User: What chemical problem does this site on the DUF309 domain-containing protein from Rhodobacterales pose for a 63-residue minibinder?

Target: MPGQNARHPEGWFDDIKASVASDAAVQDTQAWSVGLKYLQAGYFWECHEVLEAVWLALPDPSPERDVTQAIIQLANARLKHRMGKPNAVLRLCDMVDALLKGHAGTMLGLDVQMIASWVHQTRVTISK

Starting binder: MTSSEKVRAFIKNTYSILFESDAEREAFEDGVVAEWRAYEAANPDATNADIKELAMKLVMILI

Predicted complex (target, then binder):
């Protein structure tokens, strides 16, 4: 049965998600750093779970909220690629580009151009 | 705005690029509205943040 058991101990995500309630800037929280590690390691559902907490904690609207959502949707695009759904991958990459449009420089410790390169890397995987 | 109108406005403003037609987007909206009504009935303290969370989860599952 899909989704029957957590991949981590009960409450693991709750503790990580709770880090967004600290006085620390969002980019300095455990939720942010773990979420990025999950993206890099290919744990795309886990990346979504953790970064959703970051996203909900950020001001709406804000450039940081746009960037966080862009990373969440990049993780979703990479999940859809693993599932063999190339049309979904392309639409999600388009959404990531739209979220990044008009933003430049460093957001939450990430260069916006670096995120754009991750989107490009994802797009080229469906042409292979 | 009604809670259903809030859900639809949020999806249209946030996720429209994911859909190839108004009809496709509206079908997705119908599904999220139905889930939201069930959630709201069971959770009288639900907020707009819960709408945003539900919509993002359903994008992940259904798109």
């Amino acid at each position: 049965m899909p989704g029957q058991n957590a991949r981590h101990p009960e409450g693991w995500f709750d503790d990580i998600k709770a880090s967004v309630a600290s006085d620390a800037a969002v980019q300095d929280t455990q939720a942010w750093s773990v979420g990025l590690k999950y993206l890099q390691a290919g744990y795309f559902w886990e990346c979504h779970e953790v970064l959703e907490a970051v996203w909900l904690a950020l001001p709406d609207p804000s450039p940081e909220r746009d960037v966080t959502q862009a990373i969440i949707q990049l993780a979703n695009a990479r999940l859809k690629h693993r599932m063999g759904k190339p049309n979904a991958v392309l639409r999600l990459c388009d959404m990531v580009d739209a979220l990044l449009k008009g933003h430049a420089g460093t957001m939450l410790g990430l260069d916006v151009q670096m995120i754009a390169s991750w989107v490009h890397q994802t797009r080229v995987t469906i042409s292979k | 705005m009604t809670s259903s109108e809030k859900v639809r406005a949020f999806i249209k403003n946030t996720y429209s690029i994911l859909f190839e037609s108004d009809a496709e987007r509206e079908a997705f909206e119908d599904g999220v509205v139905a889930e939201w009504r069930a959630y709201e009935a069971a959770n009288p303290d639900a907020t707009n943040a819960d709408i945003k969370e539900l919509a993002m989860k359903l994008v992940m599952i259904l798109i």

Reply: The site's helices mix aromatic and aliphatic side chains with charged ones, so a binder must cover greasy surface while accommodating the charges nearby. Every structure and outcome here is predicted, and none is measured.

User: In the first round, should swapping the binder's isoleucine 17 to serine and methionine 60 to leucine be avoided?

Reply: Yes, predicted binding drops sharply. Originally, Ile17 in the first helix rests on target Asp94 and Met95, and Met60 in the third on target Trp45, His48, Asn76 and Leu79. The variant cannot be placed reliably, and neither swap can be blamed alone.

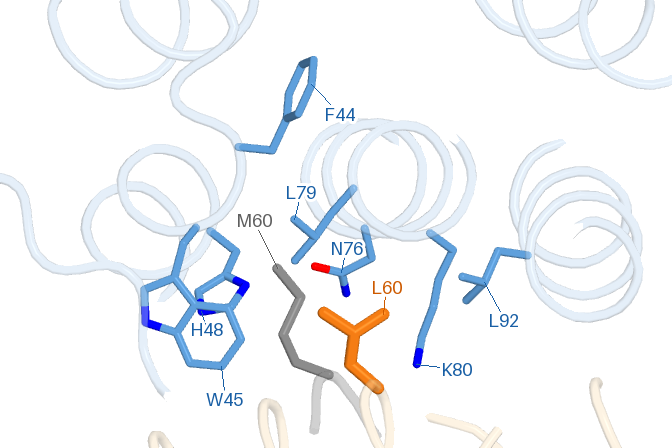
Methionine 60 to leucine near target Trp45, His48 and Leu79, with the old side chain gray, the new orange and target residues blue. The close-ups each come from a single predicted structure, whose polar contacts are dashed; some don't hold up in repeat predictions, and the text doesn't count them.

User: Characterise the outcome of tyrosine 15 to histidine with lysine 52 to histidine.

Reply: Modelled binding is greatly impaired, so the starting design stays. Tyr15 lies against target Met95, while Lys52 meets target Trp55 and Asp60. No dependable complex emerges to show what the histidines do.

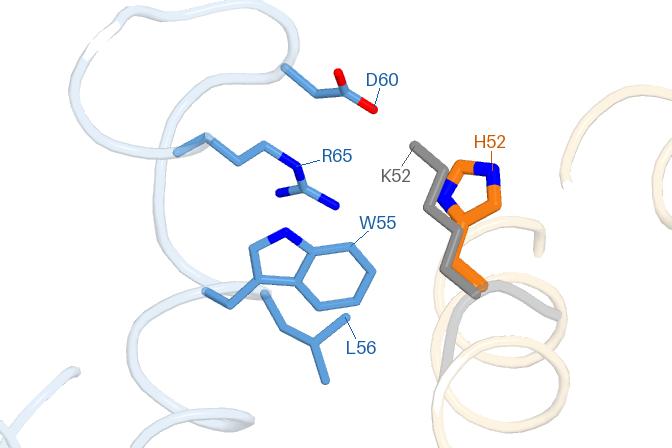
Lysine 52 to histidine, overlaid on the earlier pose beside target Trp55, Asp60 and Arg65.

User: Does methionine 60 to phenylalanine strengthen binding?

Reply: Yes, predicted binding is much stronger, making this the best design so far. Phe60 keeps methionine's contacts, including a backbone hydrogen bond to target Lys80, and adds target Phe44, Ile72 and Ala75. The ring probably fills this largely hydrophobic pocket more completely. Binder Glu20 also replaces Glu24 in a salt bridge with target Arg91.

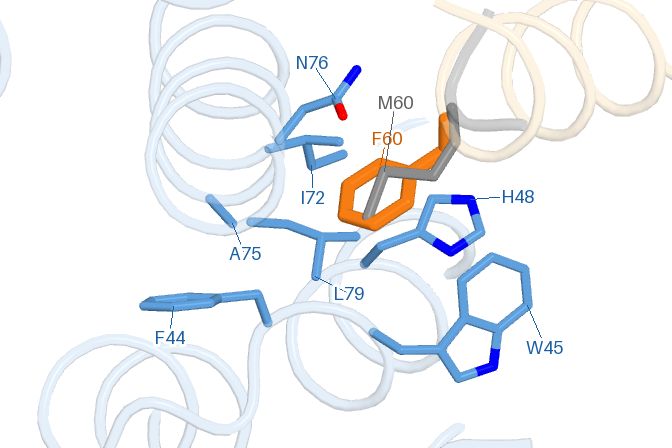
Methionine 60 to phenylalanine among target Phe44, Trp45, Ile72 and Ala75.

User: Should phenylalanine 60 to glutamine be avoided?

Reply: Yes, computed binding falls far below the best design so far, with no trustworthy pose. A polar amide is presumably a poor substitute for a ring among the target's nonpolar side chains.

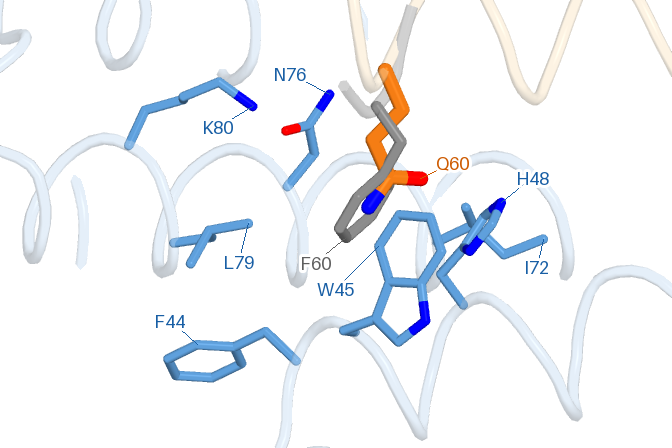
Phenylalanine 60 to glutamine, overlaid on the earlier pose near target Trp45, His48 and Ile72.

User: What comes of leucine 18 to isoleucine with isoleucine 63 to lysine?

Reply: Weaker predicted binding. In the first helix, Ile18 still meets target Arg91 and Met95, but loses leucine's packing against Leu92 and its backbone hydrogen bond to Arg91. Terminal residue 63 only grazes the target either way. Branching nearer the backbone may fit poorly at 18, though either swap could be responsible.

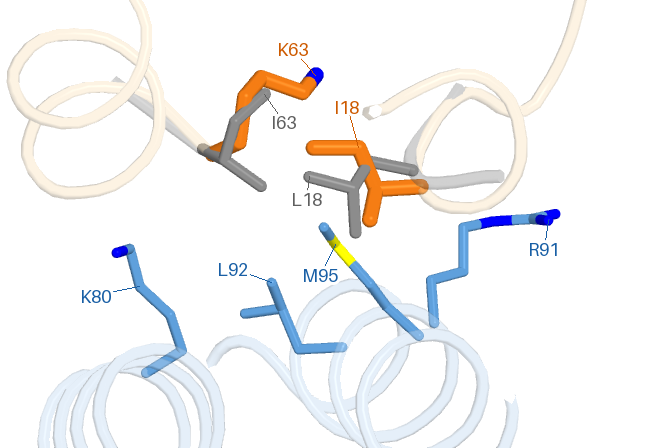
Leucine 18 to isoleucine and isoleucine 63 to lysine, with target Lys80, Arg91, Leu92 and Met95.

User: Does isoleucine 17 to tyrosine strengthen binding?

Reply: No, it is predicted to get much weaker. Isoleucine sits against target Asp94 and Met95, where tyrosine may be too bulky, but there is no reliable pose to confirm that.

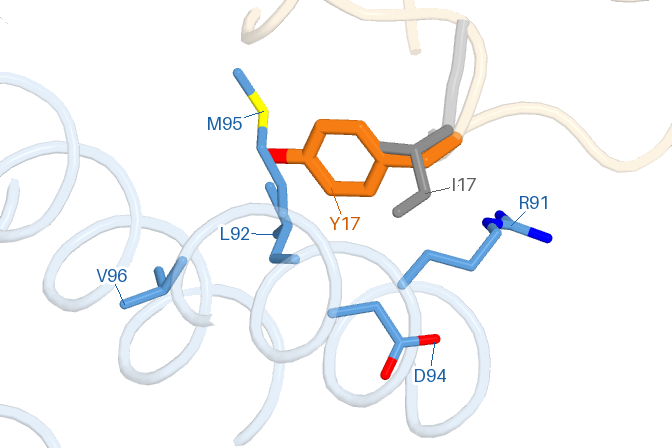
Isoleucine 17 to tyrosine, overlaid on the earlier pose by target Asp94 and Met95.

User: Should leucine 18 to isoleucine with phenylalanine 60 to tryptophan be avoided?

Reply: Yes, modelled binding drops steeply, and the binder's placement becomes uncertain. Tryptophan may overfill the pocket that holds Phe60, but Leu18's contacts with target Arg91, Leu92 and Met95 are also at stake.

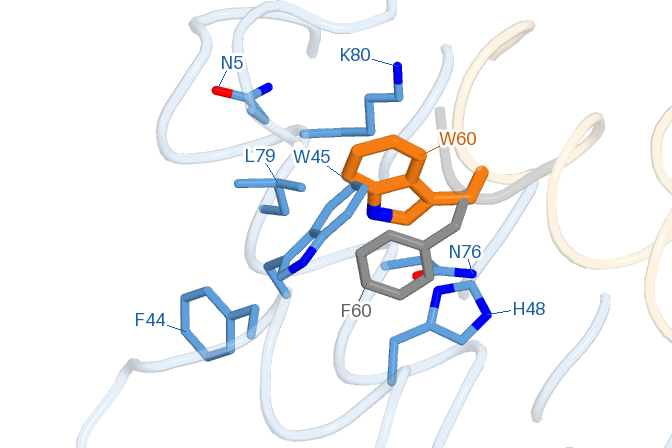
Phenylalanine 60 to tryptophan near target Phe44, Trp45 and His48.

User: Characterise the outcome of phenylalanine 10 to arginine.

Reply: Predicted binding is severely impaired, with no credible complex. Phe10, in the first helix, leans on target Trp55. A charged, flexible replacement might disrupt that contact or the binder's own packing.

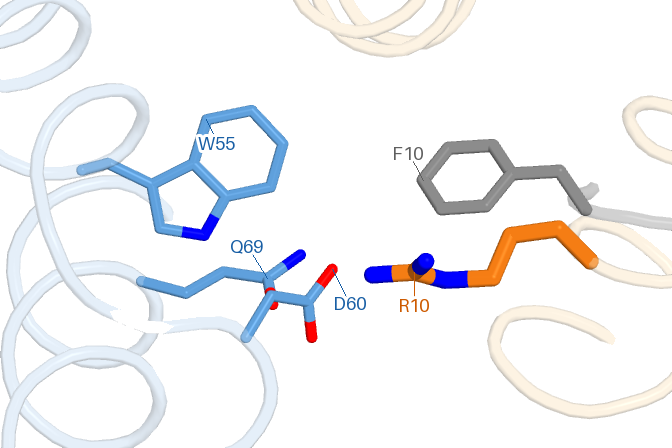
Phenylalanine 10 to arginine, overlaid on the earlier pose near target Trp55, Asp60 and Gln69.

User: Does isoleucine 63 to alanine strengthen binding?

Reply: No, computed binding weakens. Ile63 brushes target Lys80, Lys85 and Ala88. Alanine no longer reaches Lys85, and binder Glu53 comes away from target Glu52. These small changes do not clearly explain the loss.

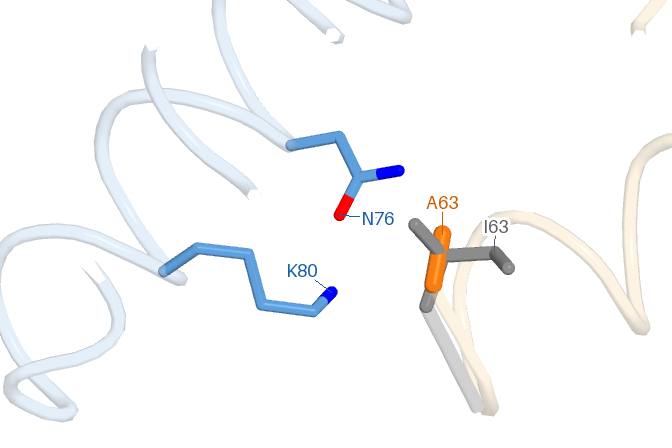
Isoleucine 63 to alanine near target Asn76 and Lys80.

User: Should glutamate 53 to arginine be avoided?

Reply: No, it boosts predicted binding and joins Phe60 in the best design so far. Both side chains reach from the third helix to target Glu52 and Leu56, but glutamate puts two negative charges together. Relieving that repulsion probably helps. Binder Lys52 also loses its contact with target Trp55 and its closeness to Arg65.

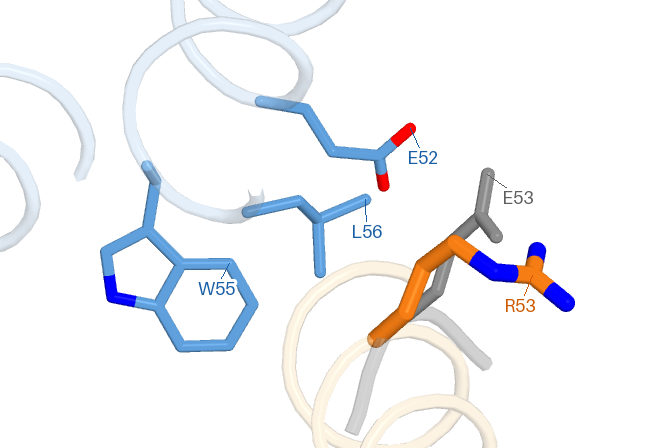
Glutamate 53 to arginine beside target Glu52, Trp55 and Leu56.

User: How does phenylalanine 10 to tyrosine with lysine 52 to glutamine fare?

Reply: Modelled binding improves, and both swaps carry forward. Lys52 forms a salt bridge with target Asp60, whereas Gln52 hydrogen-bonds to both Asp60 and Arg65 and rests on Trp55. A neutral amide plausibly suits these opposite charges. Phe10 has no consistent target contact by now and Tyr10 only skims Trp55, but their contribution cannot be separated out.

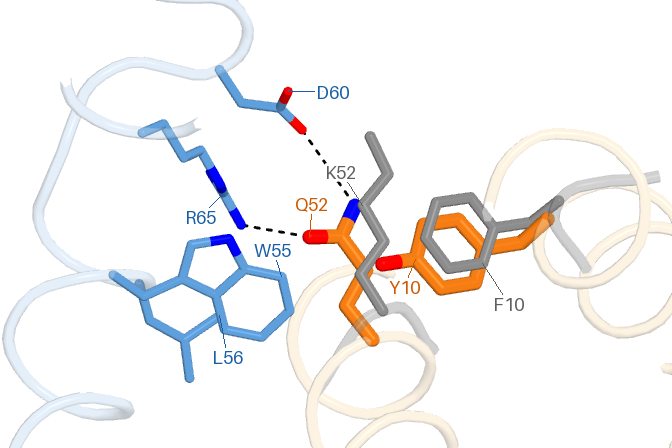
Lysine 52 to glutamine and phenylalanine 10 to tyrosine, with target Trp55, Asp60 and Arg65.

User: Does leucine 18 to glutamine with phenylalanine 60 to glutamine strengthen binding?

Reply: No, expected binding is far weaker. Gln18 loses target Leu92 and Met95 and hardly reaches Arg91. Gln60 keeps target His48, Asn76 and Lys80 but loses Trp45, Ile72, Ala75 and Leu79. Giving up hydrophobic packing at both patches is the likely cost.

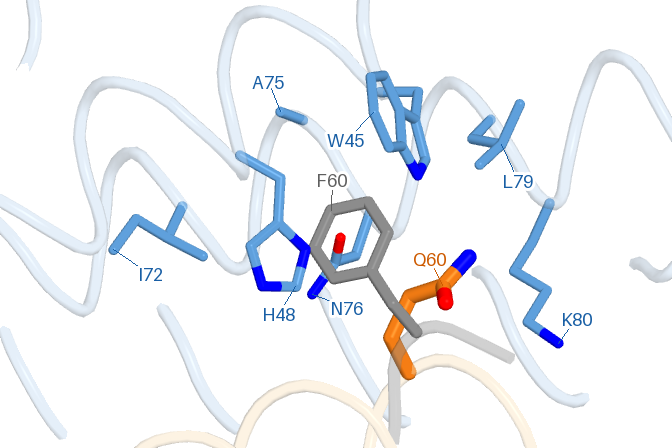
Phenylalanine 60 to glutamine among target Trp45, His48, Asn76 and Leu79.

User: Should valine 59 to tyrosine be avoided?

Reply: Yes, predicted binding drops heavily. Val59, in the third helix, lightly touches target Gln73, Asn76 and Lys80. Tyrosine presses against target Asn76 and Leu92, while binder Phe60 loses target Ile72. The bulk may unseat its neighbour, outweighing the salt bridges that binder Lys57 gains.

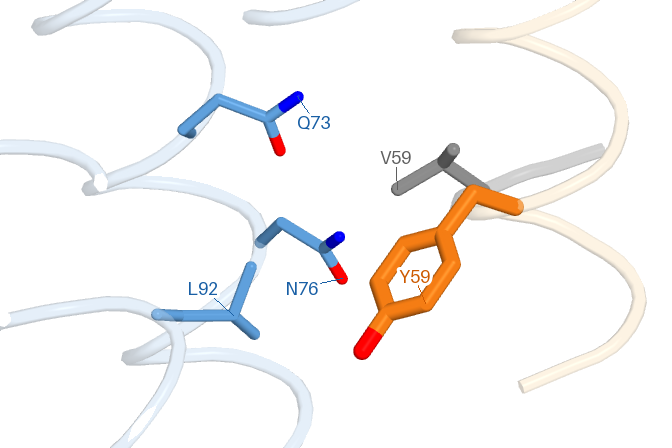
Valine 59 to tyrosine beside target Gln73, Asn76 and Leu92.

User: Characterise the outcome of phenylalanine 60 to methionine.

Reply: Computed binding is impaired. Methionine picks up target Phe44 but gives up Ile72 and Ala75, supporting the inference that the ring's reach toward those two matters.

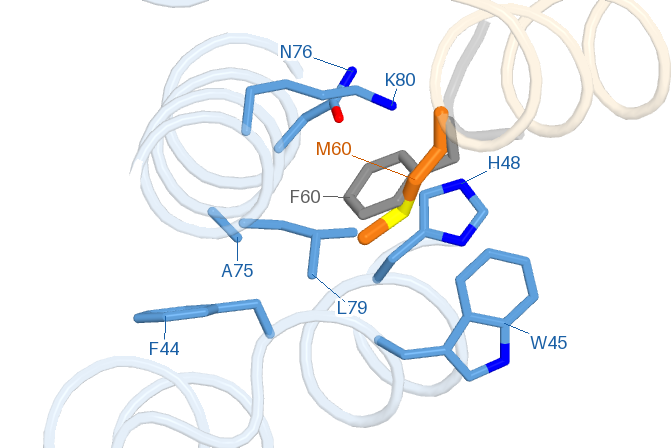
Phenylalanine 60 to methionine among target Phe44, Trp45, His48 and Ala75.

User: Does leucine 62 to asparagine strengthen binding?

Reply: No, predicted binding stays about the same, and the swap is not kept. Neither residue, at the end of the third helix, holds a lasting contact with the target, which probably explains the tolerance.

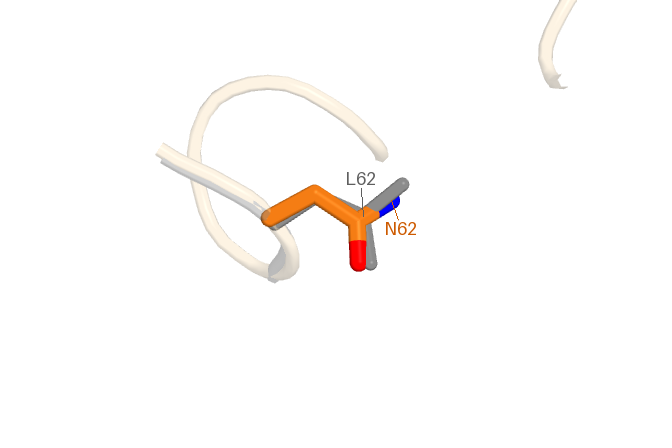
Leucine 62 to asparagine, with no target residue near enough to draw.

User: Should arginine 53 to lysine be avoided?

Reply: Not necessarily; it is predicted to be about neutral, and arginine stays. Lysine keeps the packing against target Glu52 and Leu56 without arginine's salt bridge to Glu52. Removing the original negative charge may matter more than forming that bridge.

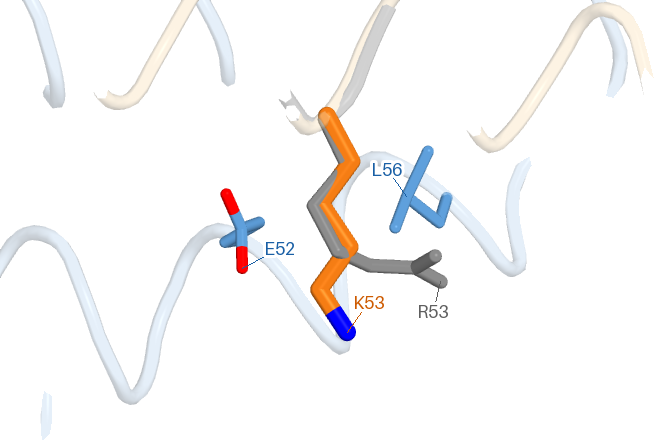
Arginine 53 to lysine beside target Glu52 and Leu56.

User: What comes of a round combining glutamine 52 to valine with phenylalanine 60 to methionine?

Reply: Weaker modelled binding. Val52 retains target Trp55, but its side chain cannot hydrogen-bond to Asp60 or Arg65. Met60 loses target Ile72, Ala75 and Leu79. Methionine is unfavorable alone, so valine's share is uncertain.

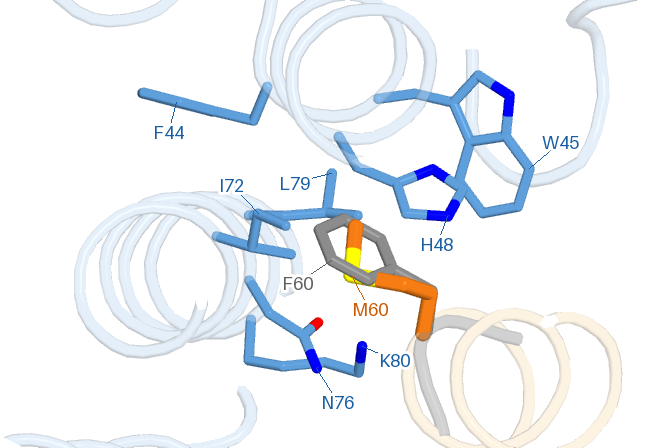
Phenylalanine 60 to methionine near target Trp45, His48, Ile72 and Leu79.

User: Which design is best overall?

Reply: The one with Tyr10, Gln52, Arg53 and Phe60, predicted to bind far better than the start: MTSSEKVRAYIKNTYSILFESDAEREAFEDGVVAEWRAYEAANPDATNADIQRLAMKLVFILI

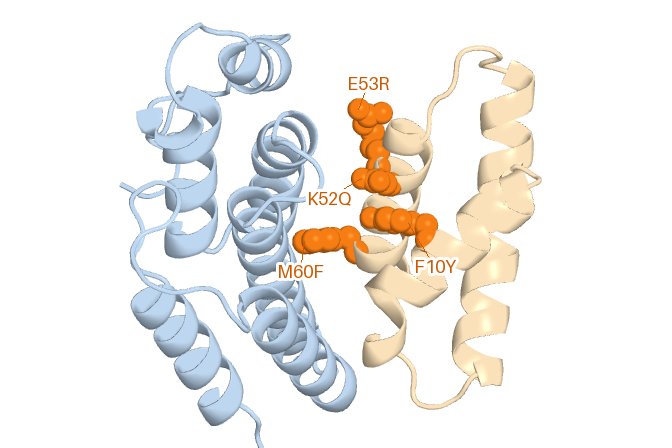
The final complex, with the target pale blue, the binder pale orange and side chains that differ from the start as orange spheres.

User: What does this target want from a binder?

Reply: The predictions favor two hydrophobic anchors. One is binder Phe60, in the pocket lined by target Trp45, His48, Ile72, Ala75 and Leu79, with binder Met56 and Ile61 alongside. The other is binder Tyr15, Ile17 and Leu18 around target Met95, with binder Glu20 pairing with target Arg91 nearby.

They also favor arginine or lysine at binder position 53, facing target Glu52, and, as a pair, Tyr10 and a Gln52 that links target Asp60 and Arg65. Binder position 62 tolerates asparagine.

In the binder, they disfavor glutamine or methionine at 60, tyrosine at 17 or 59, arginine at 10, glutamate at 53 and alanine at 63. Replacing Leu18, or putting leucine or tryptophan at 60, also looks risky, though that evidence comes only from paired swaps.